The target is HPr, a small bacterial phosphocarrier protein of the sugar phosphotransferase system. The site combines two helical stretches with nearby strand and loop residues, and the binder is an antibody Fv.

HPr sequence: MEKLTVTVKTKSGLHARPASMLVGTSKNFSSNITLQKHNKSANGKSIMSVLGIAAKNGDSIEIVAEGTDEAAAIQALKELFEEKLILE

Starting Fv: VH: QLQLQESGPGLVKPSETLTLTCTVSGGSISSSDYVWVWIRQPPGKGLEWIGHIYEGGKTLYNPSLKSRVTVSVDTSKNQFSLKLNSVAATDTALYYCARDDSYLLPAGIDIWGQGTLVTVSS VL: QSALTQPASVSGSPGQSITISCTGTSSDIGYGDFVSWYQQHPGKAPELMIYKVSERPSGVSDRFSGSKSGNTASLTISGLQAEDEADYYCSSLSEGLQLVFGGGTKLTVL

Predicted complex (target, then binder):
């Protein structure tokens, strides 16, 4: 099990385009990927689930990956939030 | 090839409860990351979203119907159901169950049932 | 969210191109790339023609194309044929995760 805490830096939060990018990244891995914000959790491979947590600019999200490729999944999601999403 | 079949009464009296069931065949309702949808179409009119269910229990409803609508899933029977309370003549419509592939990615409603006509009449 | 606005009817001659508009808000059409278009022949269930704004399902003719700009999506049908005469509905997933339909457009091929 690998964990990562990230901050949502997109101005409109984790809305349609950032959520689609997250789901697309997550689906490249066989690991189970869960996003957690306060009392809410989301399946990181589901666009409806990710959008449903309604993460806003400045929110902290814990990402949990569990599976054979969990380390690679966490590294890809770290890159997504720290490098790719800041360009949105 | 996944298929959807609506079942339920064709005639319902005003003020009673309409219950419809959608049976999923050629696939599993619990093994997929799809959204399961109810849509209706009054005669000669447009499509109206009623509500949907995903992740085996999370529901969202059309605000205009929310007080009267319940959508549920029965994974053991591979079915999902619509319950509409206190029906009126304006609830007369062709009712569709459908699969929306937008749960994983935005792919739209790719599978529709054939529809079942429900008439609300005394 | 309010219903998406479509023209009530459009018409064209065989071989021509036509476009059907679908106007919403920043909370639906403008929110994301979740726009779909459905064709419905009389007595039949709707059939998905376009999803993700501009993608065609397998088996749908390349005469059908979709686009959007701001809060308005468009379906274009080129090389009109008699079989294209049908009702057309747009839809979008909204920010509140609700599915919103347009009022429908009747296409007549003259």
């Amino acid at each position: 099990m690998e964990k990562l805490t990230v901050t949502v830096k997109t101005k409109s939060g984790l809305h349609a385009r950032p959520a689609s990018m997250l789901v697309g990244t997550s689906k490249n891995f066989s690991s189970n990927i869960t996003l957690q914000k306060h009392n809410k959790s989301a399946n990181g491979k589901s666009i409806m689930s990710v959008l449903g947590i309604a993460a806003k600019n400045g929110d902290s999200i814990e990402i949990v990956a569990e599976g054979t490729d969990e380390a690679a999944a966490i590294q890809a999601l770290k890159e997504l939030f720290e490098e790719k999403l800041i360009l949105e | 090839q996944l298929q959807l079949q609506e079942s339920g009464p064709g005639l319902v009296k005003p003020s009673e409860t309409l219950t419809l069931t959608c049976t999923v065949s050629g696939g599993s309702i619990s093994s997929s990351d799809y959204v399961w949808v109810w849509i209706r179409q009054p005669p000669g009119k447009g499509l109206e979203w009623i509500g949907h269910i995903y992740e085996g229990g999370k529901t969202l409803y059309n605000p205009s119907l929310k007080s009267r609508v319940t959508v549920s899933v029965d994974t053991s029977k591979n079915q999902f159901s619509l319950k509409l309370n206190s029906v009126a003549a304006t609830d007369t419509a062709l009712y569709y169950c459908a699969r929306d592939d937008s749960y994983l990615l935005p792919a739209g409603i790719d599978i529709w049932g054939q529809g079942t006509l429900v008439t609300v009449s005394s | 969210q309010s219903a998406l606005t479509q023209p009530a009817s459009v018409s064209g001659s065989p071989g021509q191109s036509i476009t059907i508009s679908c106007t919403g808000t920043s909370s639906d059409i403008g929110y994301g790339d979740f726009v779909s278009w459905y064709q419905q022949h009389p007595g039949k269930a709707p059939e998905l023609m376009i999803y993700k704004v501009s993608e065609r399902p397998s088996g749908v003719s390349d005469r059908f194309s979709g686009s959007k700009s701001g809060n308005t999506a468009s379906l274009t049908i080129s090389g009109l044929q008699a079989e294209d005469e049908a009702d057309y509905y747009c839809s979008s997933l909204s920010e509140g995760l609700q599915l919103v339909f347009g009022g429908g457009t009747k296409l007549t091929v003259l």

Antibody residues carry the label VH or VL and are numbered sequentially along each chain, not by an antibody scheme. Unlabelled residues belong to HPr. All structures and outcomes here come from models, and none has been checked by experiment.

At the start, M48 of HPr is surrounded by VH V35, VH H52, VH Y54, VL L93 and VL L97. Nearby, VL F34 covers A16, I47 and L51, and VL Y31 rests against A16. Each trial compares a variant with the incumbent, the best design so far, from which it is made.

Trial 1. What happens when VH E55S and VH K58N remove two charges from CDR-H2?

Prediction: The pair is tolerated, with computed binding about the same, and the incumbent stays. Serine keeps the hydrogen bond that glutamate makes to S49. The lysine only grazes S41 and S49, so little appears to be lost when asparagine makes no lasting contact.

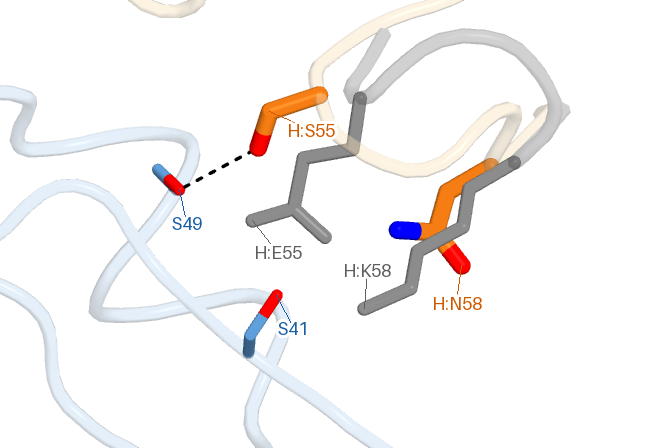
VH E55S and VH K58N near S41 and S49, with the old binder overlaid on the new pose, old side chains in gray, new ones in orange and target residues in blue. Here and below, any dashes link polar atoms that lie close in one sampled model; the text goes by what most predictions agree on, which may be fewer bonds.

Trial 2. How does the same loop respond to VH H52Y with VH K58P?

Prediction: Computed binding goes down. The histidine lies against M48 in the incumbent, but the variant cannot be placed reliably on HPr. Tyrosine might crowd the methionine, or proline might distort the loop.

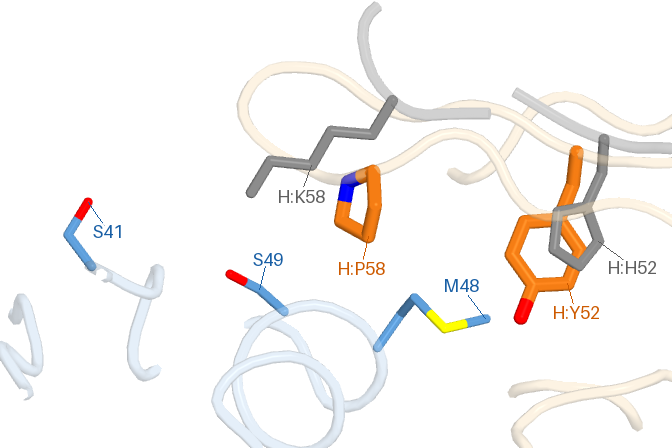
VH H52Y and VH K58P, with S41, M48 and S49.

Trial 3. What do VH L104G and VH P106K do in CDR-H3?

Prediction: The effect is positive in the model, and both mutations enter the incumbent. Where leucine only brushes K27, glycine forms backbone-to-backbone hydrogen bonds with K45 and I47. The lysine touches I47 lightly, replacing a proline with no stable contact. Elsewhere, VH S102 gains a backbone hydrogen bond to S46, VH S32 meets N43, and VH L105 settles against S20. Removing a bulky side chain and a rigid proline may let the main chain approach HPr, though neither mutation can be credited alone.

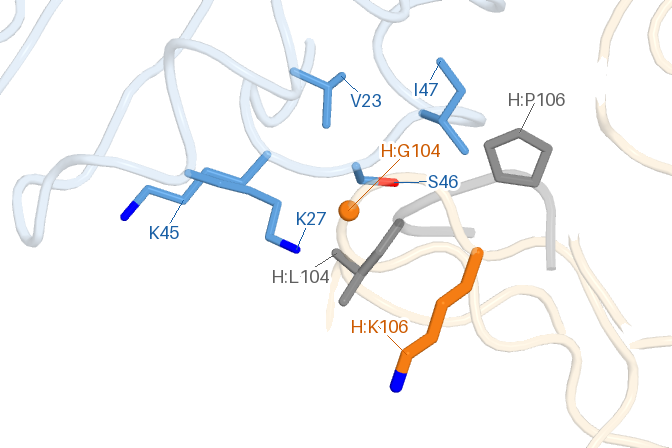
VH L104G and VH P106K, with V23, K27, K45, S46 and I47.

Trial 4. What follows from combining VH S32T with VH L105K?

Prediction: This variant is expected to be a much weaker binder, and its position on HPr is uncertain. In the incumbent, the serine hydrogen-bonds to N43 and the leucine lies on S20 and V23. An extra methyl group could disturb the first contact, while a charge may suit the second poorly.

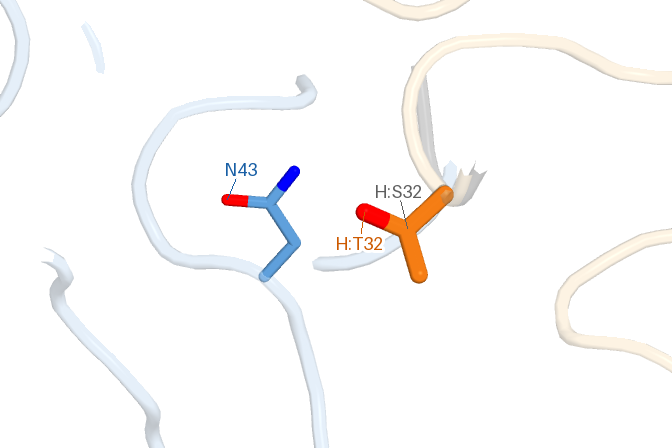
VH S32T beside N43, overlaid on the earlier design's pose.

Trial 5. How does VL F34L, an aromatic-to-aliphatic change in CDR-L1, fare?

Prediction: It is disfavored by the calculation. Phenylalanine spans A16, I47 and L51, whereas leucine only skims A16 and L51. Contacts from VH S32 and VH D33 to N43 also disappear, as does a hydrogen bond from VH K58 to the S41 backbone. The ring may therefore help seat the whole Fv.

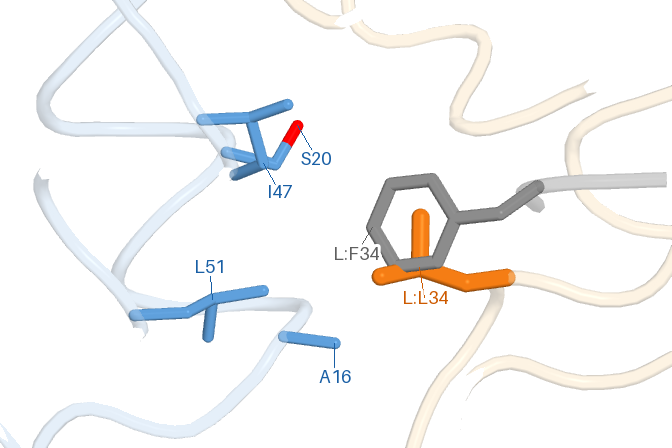
VL F34L, with A16, S20, I47 and L51.

Trial 6. What does the larger ring of VH Y103W bring to CDR-H3?

Prediction: The computed effect is negative. Tryptophan keeps tyrosine's contact with K45 and adds K27. However, VH S102 loses hydrogen bonds to S46 and the M48 backbone, even as it comes to lie against M48, and VH S32 loses its packing against N43. The added bulk seems to cost well-aligned polar contacts.

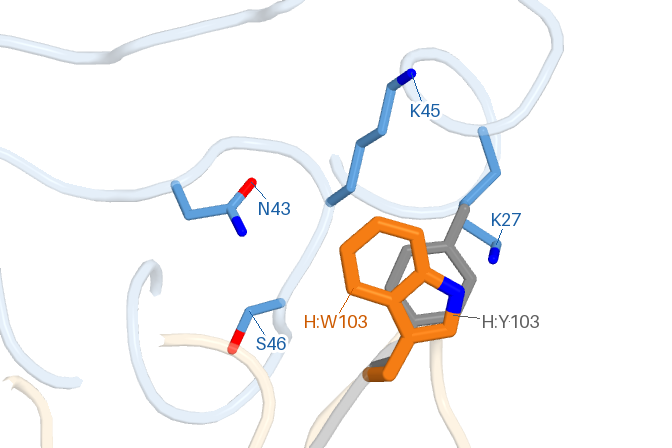
VH Y103W, with K27, N43, K45 and S46.

Trial 7. What if VH S102L accompanies VH Y103W?

Prediction: Computed binding falls steeply, and no trustworthy arrangement of the complex emerges. The incumbent's serine uses its main chain and hydroxyl to hydrogen-bond with S46 and the backbone of I47 and M48. Leucine lacks the hydroxyl and needs more room, which probably explains why the pair fares worse than tryptophan alone.

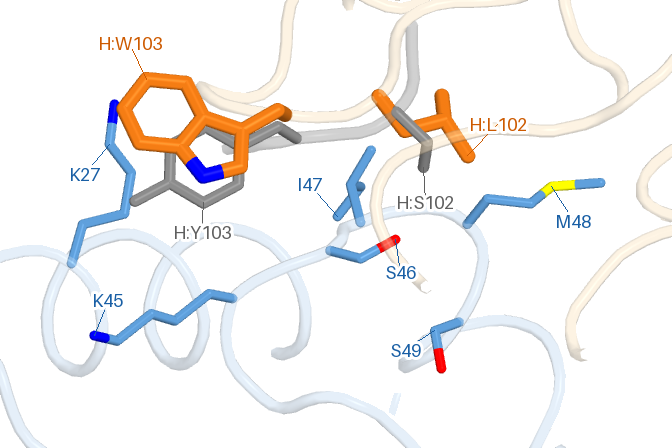
VH S102L and VH Y103W overlaid on the earlier pose, with K27 and K45 through S49.

Trial 8. How does VH S32Y in CDR-H1 compare with the incumbent?

Prediction: A weaker binder is expected. Serine sits against N43 and hydrogen-bonds to it, while tyrosine makes only glancing contact with N43 and S46. Both carry a hydroxyl, but tyrosine likely holds it too far out for the same bond.

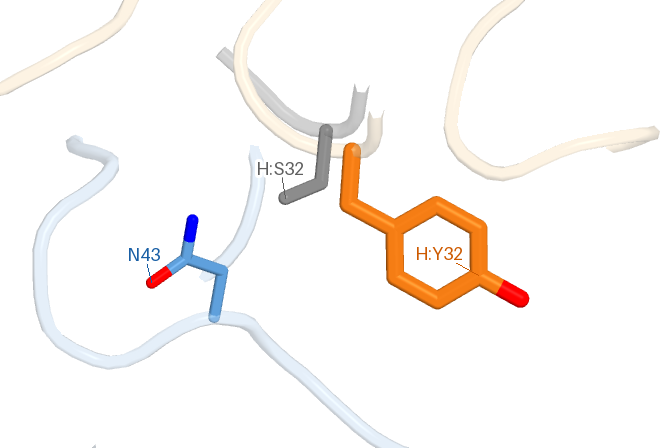
VH S32Y beside N43.

Trial 9. What comes of replacing two tyrosines through VH Y54D and VL Y31F?

Prediction: The calculation strongly disfavors the pair and leaves the new contacts unresolved. The original rings rest on M48 and A16, respectively. Aspartate would bring a charge beside the nonpolar methionine, and phenylalanine gives up a hydroxyl, but their shares of the loss cannot be separated.

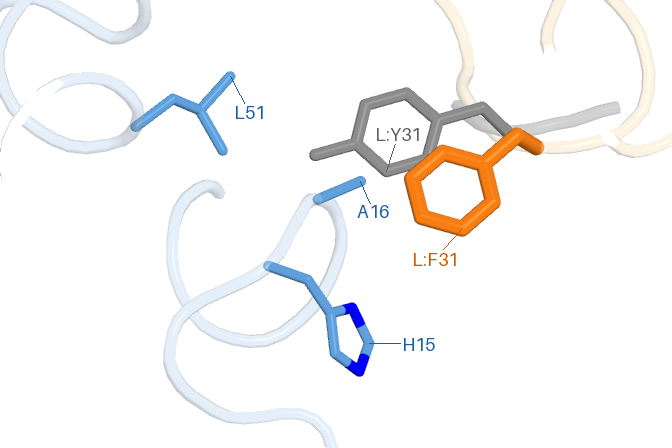
VL Y31F overlaid on the earlier pose, with H15, A16 and L51.

Trial 10. And if VL Y31F is paired with VH S102Y?

Prediction: This combination is predicted to be severely damaging, with no dependable bound structure. A large ring may not fit where serine bonds to S46, I47 and M48. That agrees with the leucine variant, although the change facing A16 could also contribute.

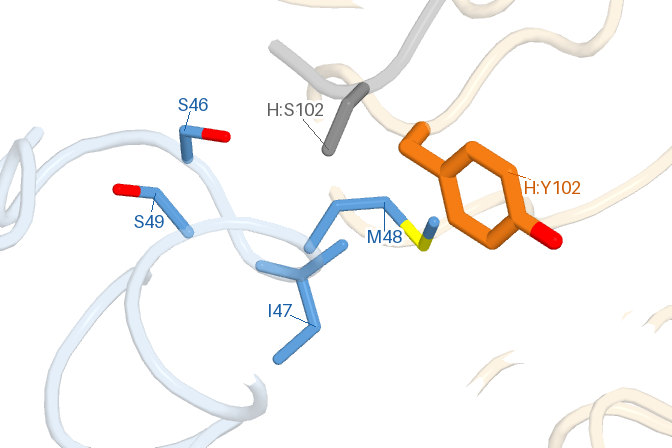
VH S102Y, with S46, I47, M48 and S49.

Trial 11. How do the beta-branched side chains of VL Y31V and VL L97I perform?

Prediction: Modelled binding goes down. Valine scarcely reaches A16, and isoleucine in CDR-L3 keeps L51 but loses M48. That methionine also loses its contact with VH Y54 and its backbone hydrogen bond from VH S102. Hydrophobic character alone is apparently insufficient without the reach and shape to match.

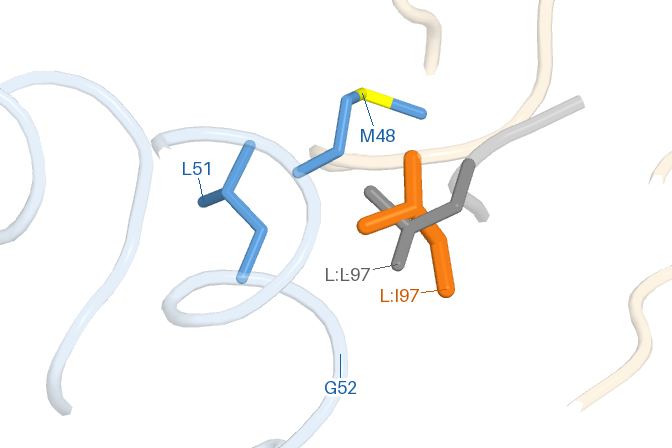
VL L97I, with M48, L51 and G52.

Trial 12. What is the effect of the polar substitution VH L60N in CDR-H2?

Prediction: It is predicted to be advantageous and is carried into the incumbent. Leucine and asparagine both make only marginal contact with M48, so the contacts do not explain the gain.

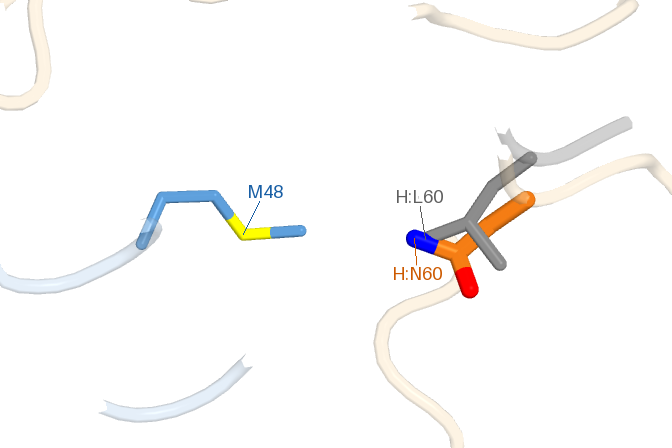
VH L60N beside M48.

Trial 13. How does VL Y31L behave on its own?

Prediction: Computed binding drops sharply. In the current incumbent, tyrosine both covers A16 and hydrogen-bonds to its backbone. Leucine cannot supply that bond and hardly meets A16, while VH Y54 loses its hold on M48. Both the ring and its hydroxyl may matter.

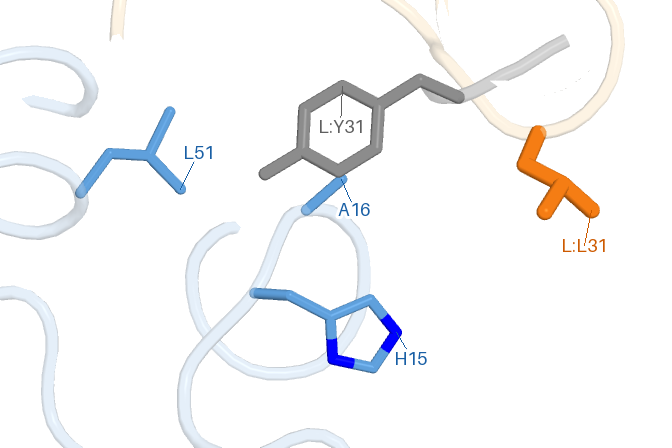
VL Y31L, with H15, A16 and L51.

Trial 14. What does VL F34L do now that VH N60 is present?

Prediction: It is heavily disfavored by the calculation. Leucine retains I47 but gives up close contact with A16 and L51. Losing in both backgrounds suggests that this patch needs the breadth of the ring.

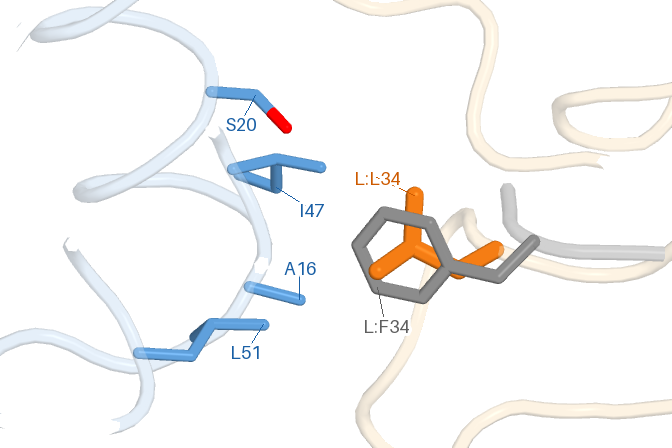
VL F34L, shown with A16, S20, I47 and L51.

Trial 15. Where do VH L105I and VL L97K take the design?

Prediction: The modelled effect is strongly negative, and the variant has no reliable placement. The incumbent's VH L105 contacts S20, V23 and I47, while VL L97 contacts M48 and L51. Burying lysine against the latter pair is plausibly costly, though isoleucine's different branching may contribute.

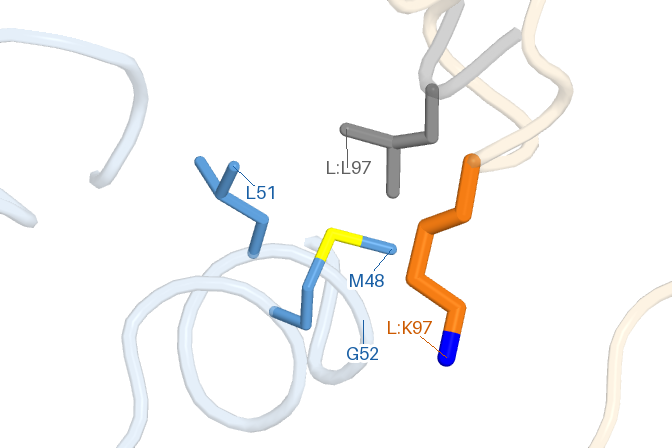
VL L97K, with M48, L51 and G52.

Trial 16. What changes when VH Y103F removes a single hydroxyl?

Prediction: The variant is expected to bind more weakly. Tyrosine lies against both K27 and K45 in this incumbent, and phenylalanine keeps only K45. The hydroxyl may provide reach and a polar tip suited to these lysines.

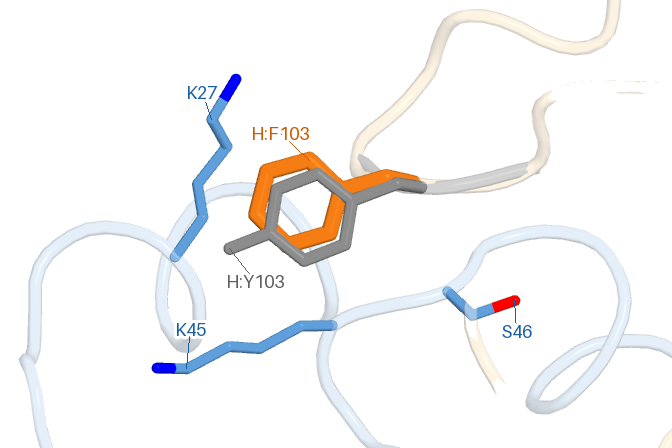
VH Y103F, with K27, K45 and S46.

Trial 17. What results from VH D33K together with VH L105N?

Prediction: Computed binding goes up, and this variant becomes the incumbent. Lysine gives up aspartate's hydrogen bond to N43 and only grazes S46. Asparagine loses leucine's contact with I47 but stays against S20 and V23, adding hydrogen bonds to both the side chain and backbone of S20. Those bonds are a plausible source of the gain, although neither mutation is tried alone.

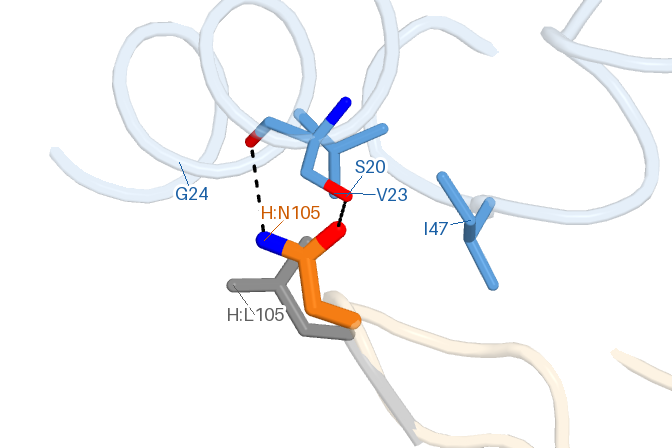
VH L105N, with S20, V23, G24 and I47.

The best design overall carries VH D33K, VH L60N, VH L104G, VH L105N and VH P106K, with VL unchanged. It is expected to be a much stronger binder than the start, and its interface is modelled with confidence.

Final Fv: VH: QLQLQESGPGLVKPSETLTLTCTVSGGSISSSKYVWVWIRQPPGKGLEWIGHIYEGGKTNYNPSLKSRVTVSVDTSKNQFSLKLNSVAATDTALYYCARDDSYGNKAGIDIWGQGTLVTVSS VL: QSALTQPASVSGSPGQSITISCTGTSSDIGYGDFVSWYQQHPGKAPELMIYKVSERPSGVSDRFSGSKSGNTASLTISGLQAEDEADYYCSSLSEGLQLVFGGGTKLTVL

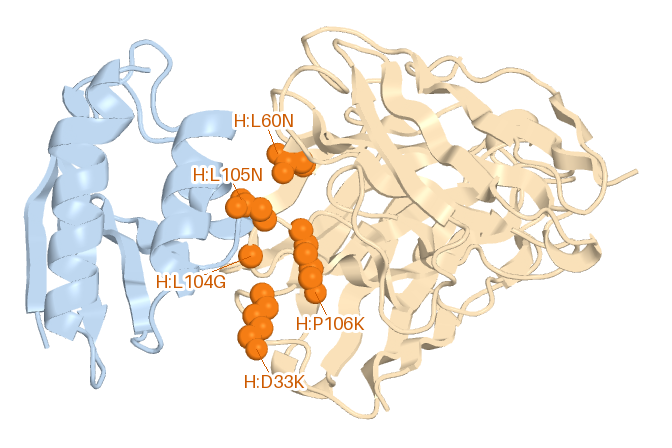
The whole final complex, with HPr in pale blue, the Fv in pale orange and side chains that differ from the start as orange spheres.

Against HPr, the predictions favor a well-fitted hydrophobic cover for A16, I47, M48 and L51. Aromatic VL Y31 and VL F34 supply one part, while VH V35, VH Y54, VL L93 and VL L97 surround M48.

They also favor a CDR-H3 that comes close enough to hydrogen-bond along K45 through M48, with small residues at VH S102 and VH G104. Between them, VH Y103 is preferred to either tryptophan or phenylalanine. Polar side chains complete the interface: VH S32 pairs with N43, VH N105 with S20, and VH E55 with S49, where serine also serves.

The calculations argue against shrinking the CDR-L1 aromatics or putting bulk at VH S32 and VH S102. With less certainty, because the mutations come in pairs, they also discourage charges in place of VH Y54 or VL L97 beside M48, and lysine at VH position 105 beside S20 and V23.